Target, an alpha/beta superfamily hydrolase from Natrarchaeobaculum sulfurireducens: MGYFGSSTGAAAALRAATHLQDDVAAVVSRGGRVDLASEVLEDVRAKTLFVVGGADSQVLALNREAAMRLSCEHDVHVVKDAGHRFEGPGELEEVADVATTWFAEAMT

Starting binder, a nanobody numbered sequentially along its chain: QVQLVESGGGLVQAGGSLRLSCAASGFTVSTYPMAWYRQAPGKEREWVAAILYLSGSTKYADSVKGRFTISRDNAKNTVYLQMNSLKPEDTAVYYCYVVLYRAYWGQGTQVTVSA

The predicted pose of the binder on its target:
């Protein structure tokens, strides 16, 4: 099973993953307020990907700092010049591509 | 070409001290949060310490708080981990870590603390 969350839903996905550790193989956050789950980040065991827009400066900084606390296998993917909602050309396609790859690798 | 090169590991007796260095290239250490992680044999990699970009503040895992200090030297583009009052439980490979457009890890440096 894999969780995908955006904005504050990303924090909910991370918290849910700590309650269902055996059932959740991967989490992907898109433009996520992952800092709102800061107290559980060290407990997440699911393979975790933070996807964040390069022009989403405050959320990017929060994601970089949150990644410093993850003990699980994880990565961060910055979508160049993307804002919080990924509304530019090709941006949502890039998110879908990296999320799909992440889930596929985590579930094999 | 981003590169993180750890050094300063070795064998030390319990109660001793070591200073680890993480020499960075391809980016400026003062403009990004950076962290140290460690991995003991048979265990998952765990977070140890971070120096945060937004506040410049430092954070530590409960197991090392009061004994370890993370710092940086901007002139040398280097991050340090000062480890005091070392315990056998601190034995691990220590990794330097930064997030730019993706996560980057160093190759690691071994720290072994004997009783």
């Amino acid at each position: 099973m894999g969780y995908f969350g955006s904005s504050t839903g990303a924090a909910a996905a991370l918290r849910a993953a700590t309650h269902l550790q055996d059932d959740v193989a991967a989490v992907v956050s898109r433009g996520g307020r992952v800092d709102l789950a800061s107290e559980v980040l060290e407990d997440v065991r699911a393979k975790t990907l933070f996807v964040v827009g390069g022009a989403d400066s405050q959320v990017l900084a929060l994601n970089r700092e949150a990644a410093m606390r993850l003990s699980c296998e994880h990565d961060v993917h910055v979508v160049k010049d993307a804002g919080h909602r990924f509304e530019g050309p090709g941006e949502l396609e890039e998110v879908a591509d990296v999320a799909t790859t992440w889930f596929a690798e985590a579930m094999t | 070409q981003v590169q993180l090169v750890e050094s300063g590991g070795g064998l030390v007796q319990a109660g001793g001290s070591l200073r680890l260095s993480c020499a960075a290239s391809g980016f400026t250490v003062s403009t990004y949060p950076m962290a140290w992680y460690r991995q003991a044999p048979g265990k998952e990699r765990e977070w140890v310490a971070a120096i945060l970009y937004l506040s410049g503040s430092t954070k530590y895992a409960d197991s090392v708080k009061g004994r370890f200090t993370i710092s940086r030297d901007n002139a040398k583009n280097t991050v340090y981990l000062q480890m005091n009052s070392l315990k056998p439980e601190d034995t691990a490979v220590y990794y330097c870590y930064v997030v730019l457009y993706r996560a980057y890890w160093g190759q690691g440096t071994q720290v072994t603390v004997s009783a």

The site spans the target's helical residues E42, A61, L62, R64, E65 and A67–R69, loop residues L70 and S71, and strand residues H74–V78. The binder's CDR1 and framework gather around target M68, CDR2 meets E65, and CDR3 reaches R64 and the strand. All structures and outcomes here are computed predictions, with nothing measured in an assay.

Substitutions are in the binder, and each mutant is compared with the template, the best design so far.

## Mutant 1

L52V/R102I is likely a major setback. In the template, CDR2 residue L52 rests against target E65, while R102 in CDR3 grazes target D75 and V76. The mutant yields no reliable pose. A shorter side chain at 52 or the loss of positive charge near D75 could be responsible.

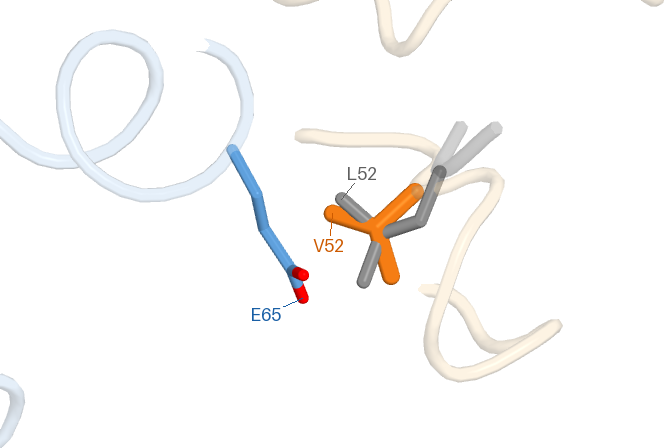
L52V beside target E65, with the old side chain gray, the new one orange and target residues blue. These views use one predicted model apiece and draw its polar contacts as dashes; the description keeps to bonds found in a majority of the models.

## Mutant 2

Under Y32D/A35F, the predicted interface becomes much weaker. In the template's CDR1, Y32 lies against target R64 and A35 against target M68. The mutant cannot be placed with confidence. Aspartate removes an aromatic surface and phenylalanine may crowd M68, but their effects cannot be separated.

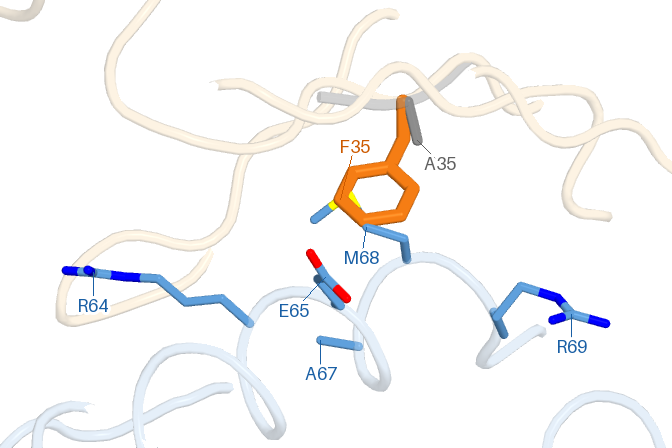
A35F laid onto the template's pose, with target R64, E65 and A67–R69.

## Mutant 3

In predicted binding, P33Y falls far below the template. P33 in CDR1 nestles among target R64, E65 and M68, and no dependable pose remains once it is replaced. Tyrosine is probably too large for this space, and it also gives up proline's restraint on the loop.

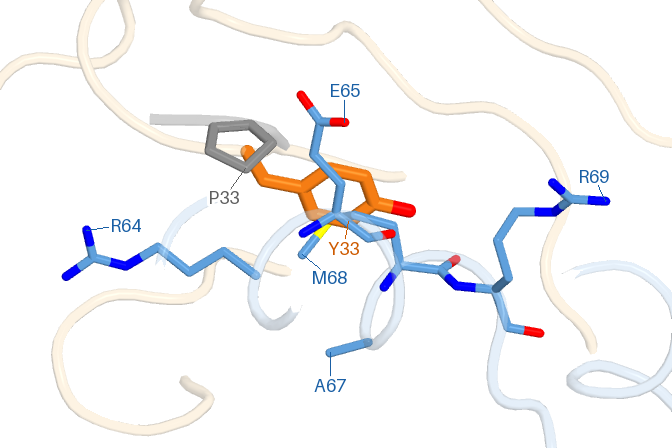
P33Y laid onto the template's pose, with target R64, E65 and A67–R69.

## Mutant 4

The binder with A103Y should bind much less avidly than the template. A103 in CDR3 hydrogen-bonds through its backbone to target D75. The mutant's placement is uncertain, perhaps because an aromatic ring does not fit so close to the target's strand.

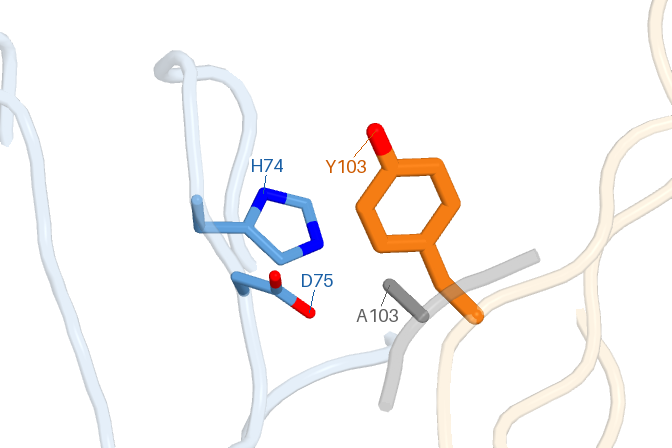
A103Y near target H74 and D75.

## Mutant 5

Y53V is likely an improvement. This CDR2 position makes a backbone hydrogen bond to target E65 with either side chain, so the contacts do not explain the gain. The tyrosine ring appears dispensable, and Y53V enters the template.

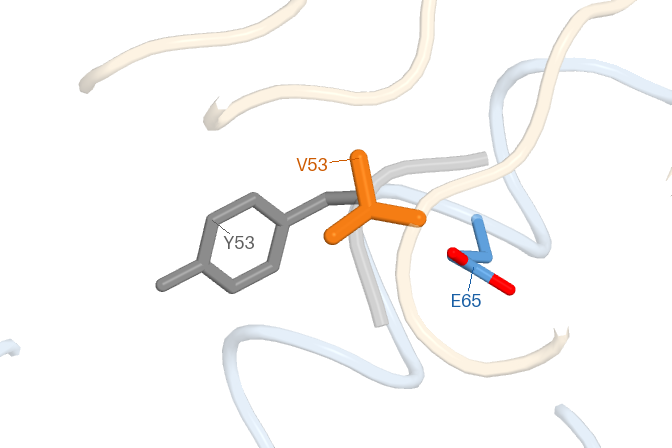
Y53V near target E65.

## Mutant 6

Under L100G/A103S, the modelled interface weakens sharply. In the template, the backbones of these CDR3 residues bond to target R64 and D75, respectively, and A103 also leans on D75. No trustworthy pose emerges for the mutant. Glycine could loosen the loop, although the pair does not isolate either substitution.

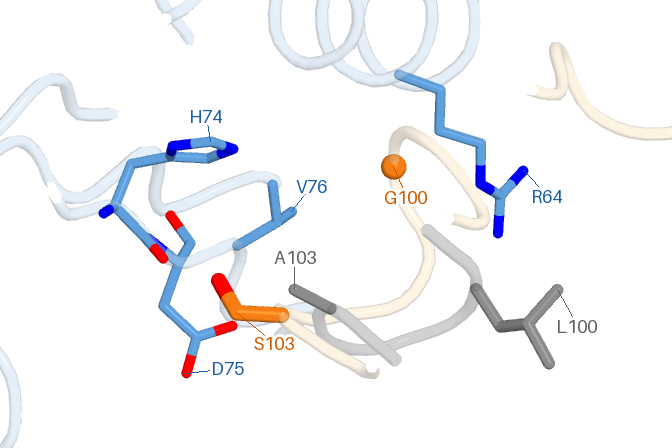
L100G/A103S laid onto the template's pose, with target R64 and H74–V76.

## Mutant 7

The predicted binding of A50E/Y101F greatly underperforms the template. F101 keeps the tyrosine's backbone pairing and side-chain contact with target V78. In CDR2, E50 presses on target M68, which alanine only brushed. Binder R102 gains a salt bridge to D75, but binder Y37, W47 and L52 lose their packing against L70, E42 and M68, respectively. A carboxylate beside the nonpolar methionine is a plausible cause, though the missing tyrosine hydroxyl may also matter.

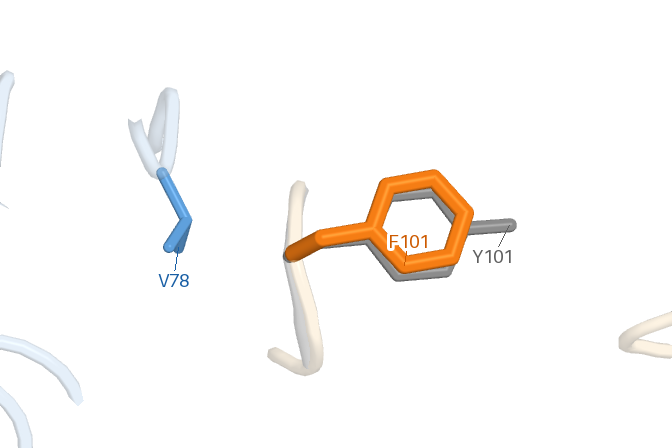
Y101F beside target V78.

## Mutant 8

The binder with L54Y/L100F is expected to bind less avidly than the template. L54 in CDR2 covers target A61 and E65 and makes a backbone hydrogen bond to E65. Y54 loses that bond and only skims target Q58 and E65, whereas F100 retains its backbone bond to R64. The contacts point toward position 54, without clearing position 100.

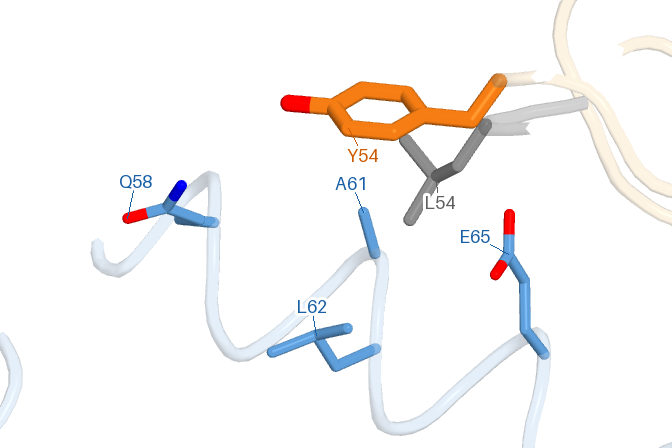
L54Y with target Q58, A61, L62 and E65.

## Mutant 9

P33V/L54E is likely a severe setback. Both template residues sit against the target helix around E65, and the mutant finds no convincing pose. Valine may not reproduce proline's fit, and E54 could be repelled by target E65.

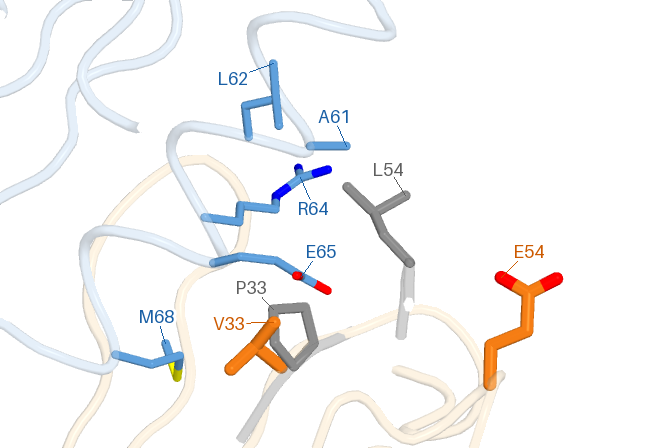
P33V/L54E laid onto the template's pose, with target A61, L62, R64, E65 and M68.

## Mutant 10

Under L52S/L100I, the interface is predicted to strengthen. L52 lay against target E65 and M68, whereas S52 hydrogen-bonds to E65. A hydroxyl suits a carboxylate, and the valine tried earlier offers none. I100 keeps the backbone bond to target R64, and its branching might steady CDR3. The credit cannot be divided, and both substitutions are carried forward.

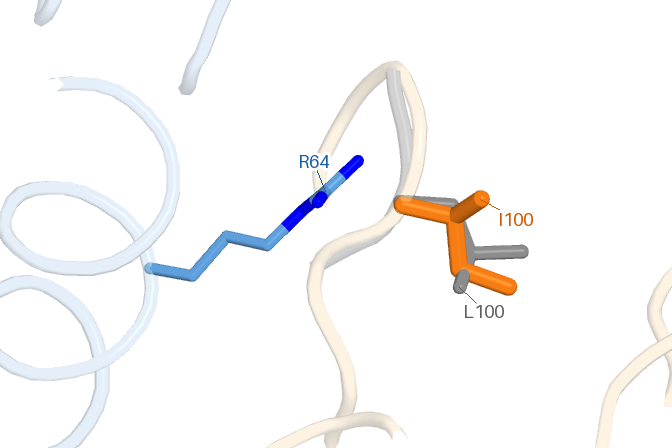
L100I beside target R64.

## Mutant 11

In computed binding, V98T parallels the template. Valine and threonine have similar shapes, and each makes only glancing contact with target M68 from this CDR3 position. The added hydroxyl seems to matter little, and V98 is retained.

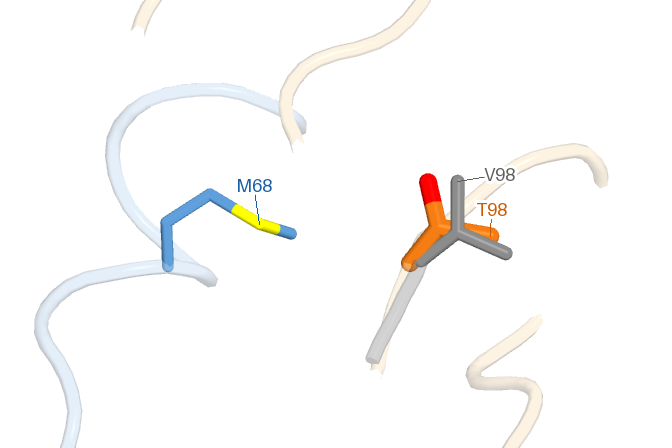
V98T near target M68.

## Mutant 12

The binder with A103L should bind less avidly than the template. Leucine preserves the backbone bond to target D75 and adds packing against H74 and D75. Binder A50 gains contact with M68, and Y97 bonds to the backbone of A67, but binder A35 and V99 lose their hold on M68. Bulk at 103 may shift the binder, consistent with the result for tyrosine.

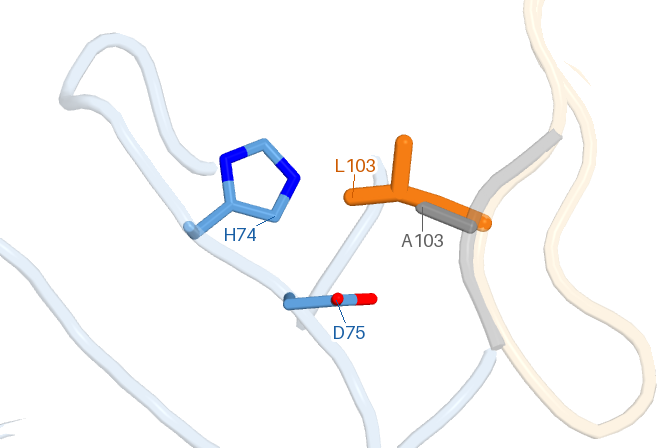
A103L against target H74 and D75.

## Mutant 13

I100S is likely a large setback. The backbone bond to target R64 survives and binder Y97 gains contact with A67, but the neighboring V99 comes away from M68. A sizable nonpolar side chain at 100 may therefore help shape CDR3, which would also fit the earlier glycine result.

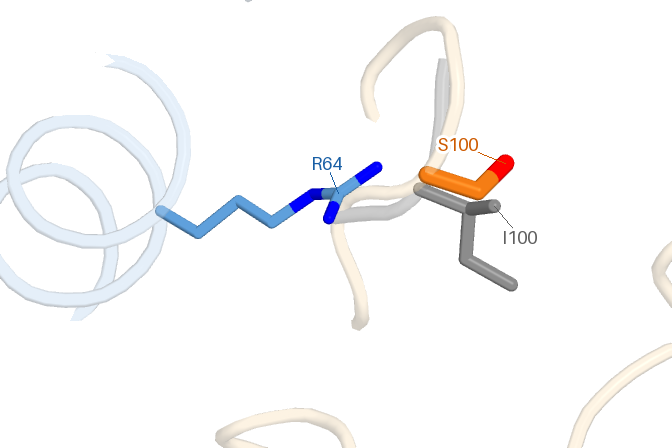
I100S beside target R64.

## Mutant 14

Under V99T/R102T, the computed interface becomes far weaker. V99 contacts target R64, M68 and V76 and bonds to R64 through its backbone. T99 still touches R64 and V76 but loses both that bond and M68. T102 adds a hydrogen bond to D75, and binder A50 moves against M68. Polarity at 99 may suit this nonpolar patch poorly, although both poorly ranked mutants lacking R102 leave open a role for the arginine.

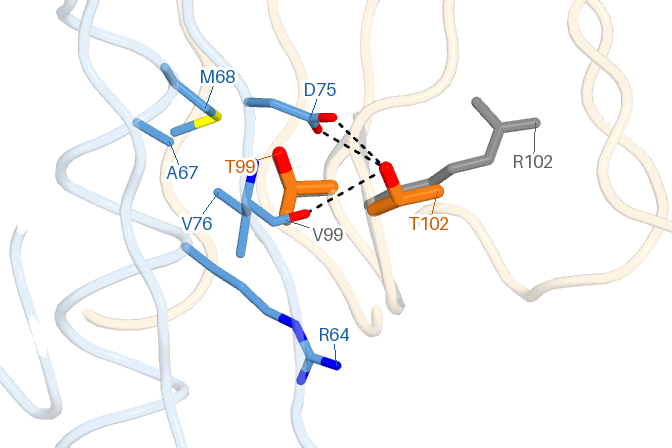
V99T/R102T with target R64, A67, M68, D75 and V76.

## Mutant 15

The predicted binding of L54I is on a par with the template. Isoleucine reproduces leucine's packing on target A61 and E65 and its backbone bond to E65. Either aliphatic isomer appears to fit, and L54 stays.

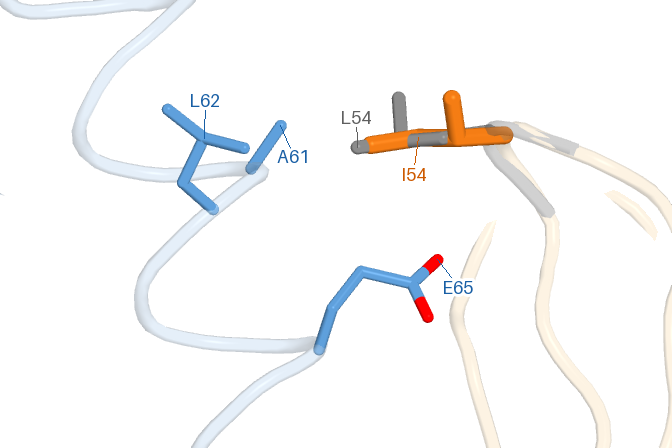
L54I with target A61, L62 and E65.

## Mutant 16

The binder with A103S should bind more avidly than the template. Serine keeps the backbone bond to target D75 and adds a side-chain hydrogen bond to it, while binder Y97 gains contact with A67. The hydroxyl plausibly satisfies the carboxylate without the bulk of leucine or tyrosine. This implicates glycine in the poor result of L100G/A103S, although that template differed. A103S is adopted.

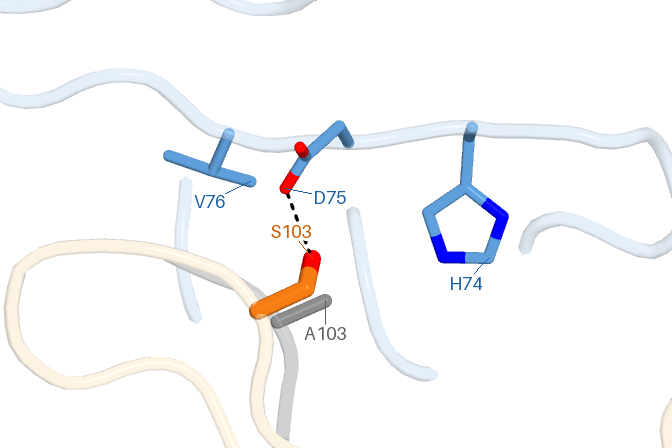
A103S with target H74, D75 and V76.

## What the target favors

The best design carries L52S/Y53V/L100I/A103S and ranks far above the start, with a confidently predicted interface.

Final sequence: QVQLVESGGGLVQAGGSLRLSCAASGFTVSTYPMAWYRQAPGKEREWVAAISVLSGSTKYADSVKGRFTISRDNAKNTVYLQMNSLKPEDTAVYYCYVVIYRSYWGQGTQVTVSA

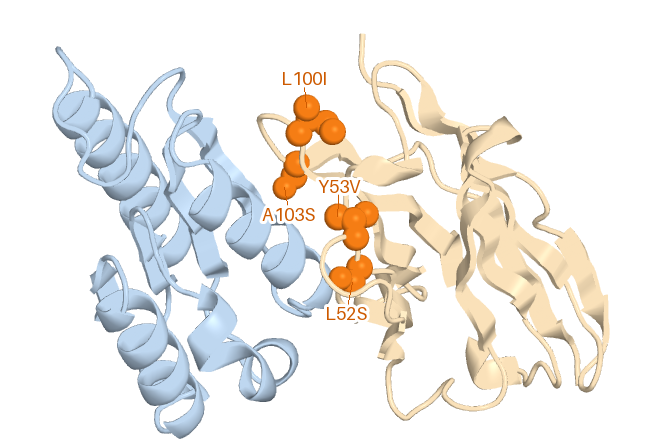
The final complex, with the target pale blue, the binder pale orange and side chains that differ from the start as orange spheres.

The predictions favor a close, largely nonpolar enclosure of target M68, built from the binder's compact P33, A35, A50 and V99 and its aromatic Y97. Binder Y32 lies against R64, and Y97 also bonds to H74. In the framework, Y37 and W47 hydrogen-bond to the target backbone at A67, M68 and L70.

The acidic target residues E65 and D75 appear best served by small hydroxyl-bearing side chains, S52 and S103, alongside backbone bonds from binder positions 53, 54 and 103. The backbones of binder residues 99 and 100 hold R64, and that of 101 pairs with V78. Valine is preferred to tyrosine at 53, leucine or isoleucine suits 54, and a large aliphatic residue suits 100.

The predictions disfavor tyrosine at 33, bulk at 103 and serine at 100. Less certainly, since these came in paired substitutions, they argue against acids at 32, 50 or 54, aromatics at 35 or 54, threonine at 99, glycine at 100 and removal of R102. Added contacts elsewhere do not appear to compensate for a loosened grip on M68.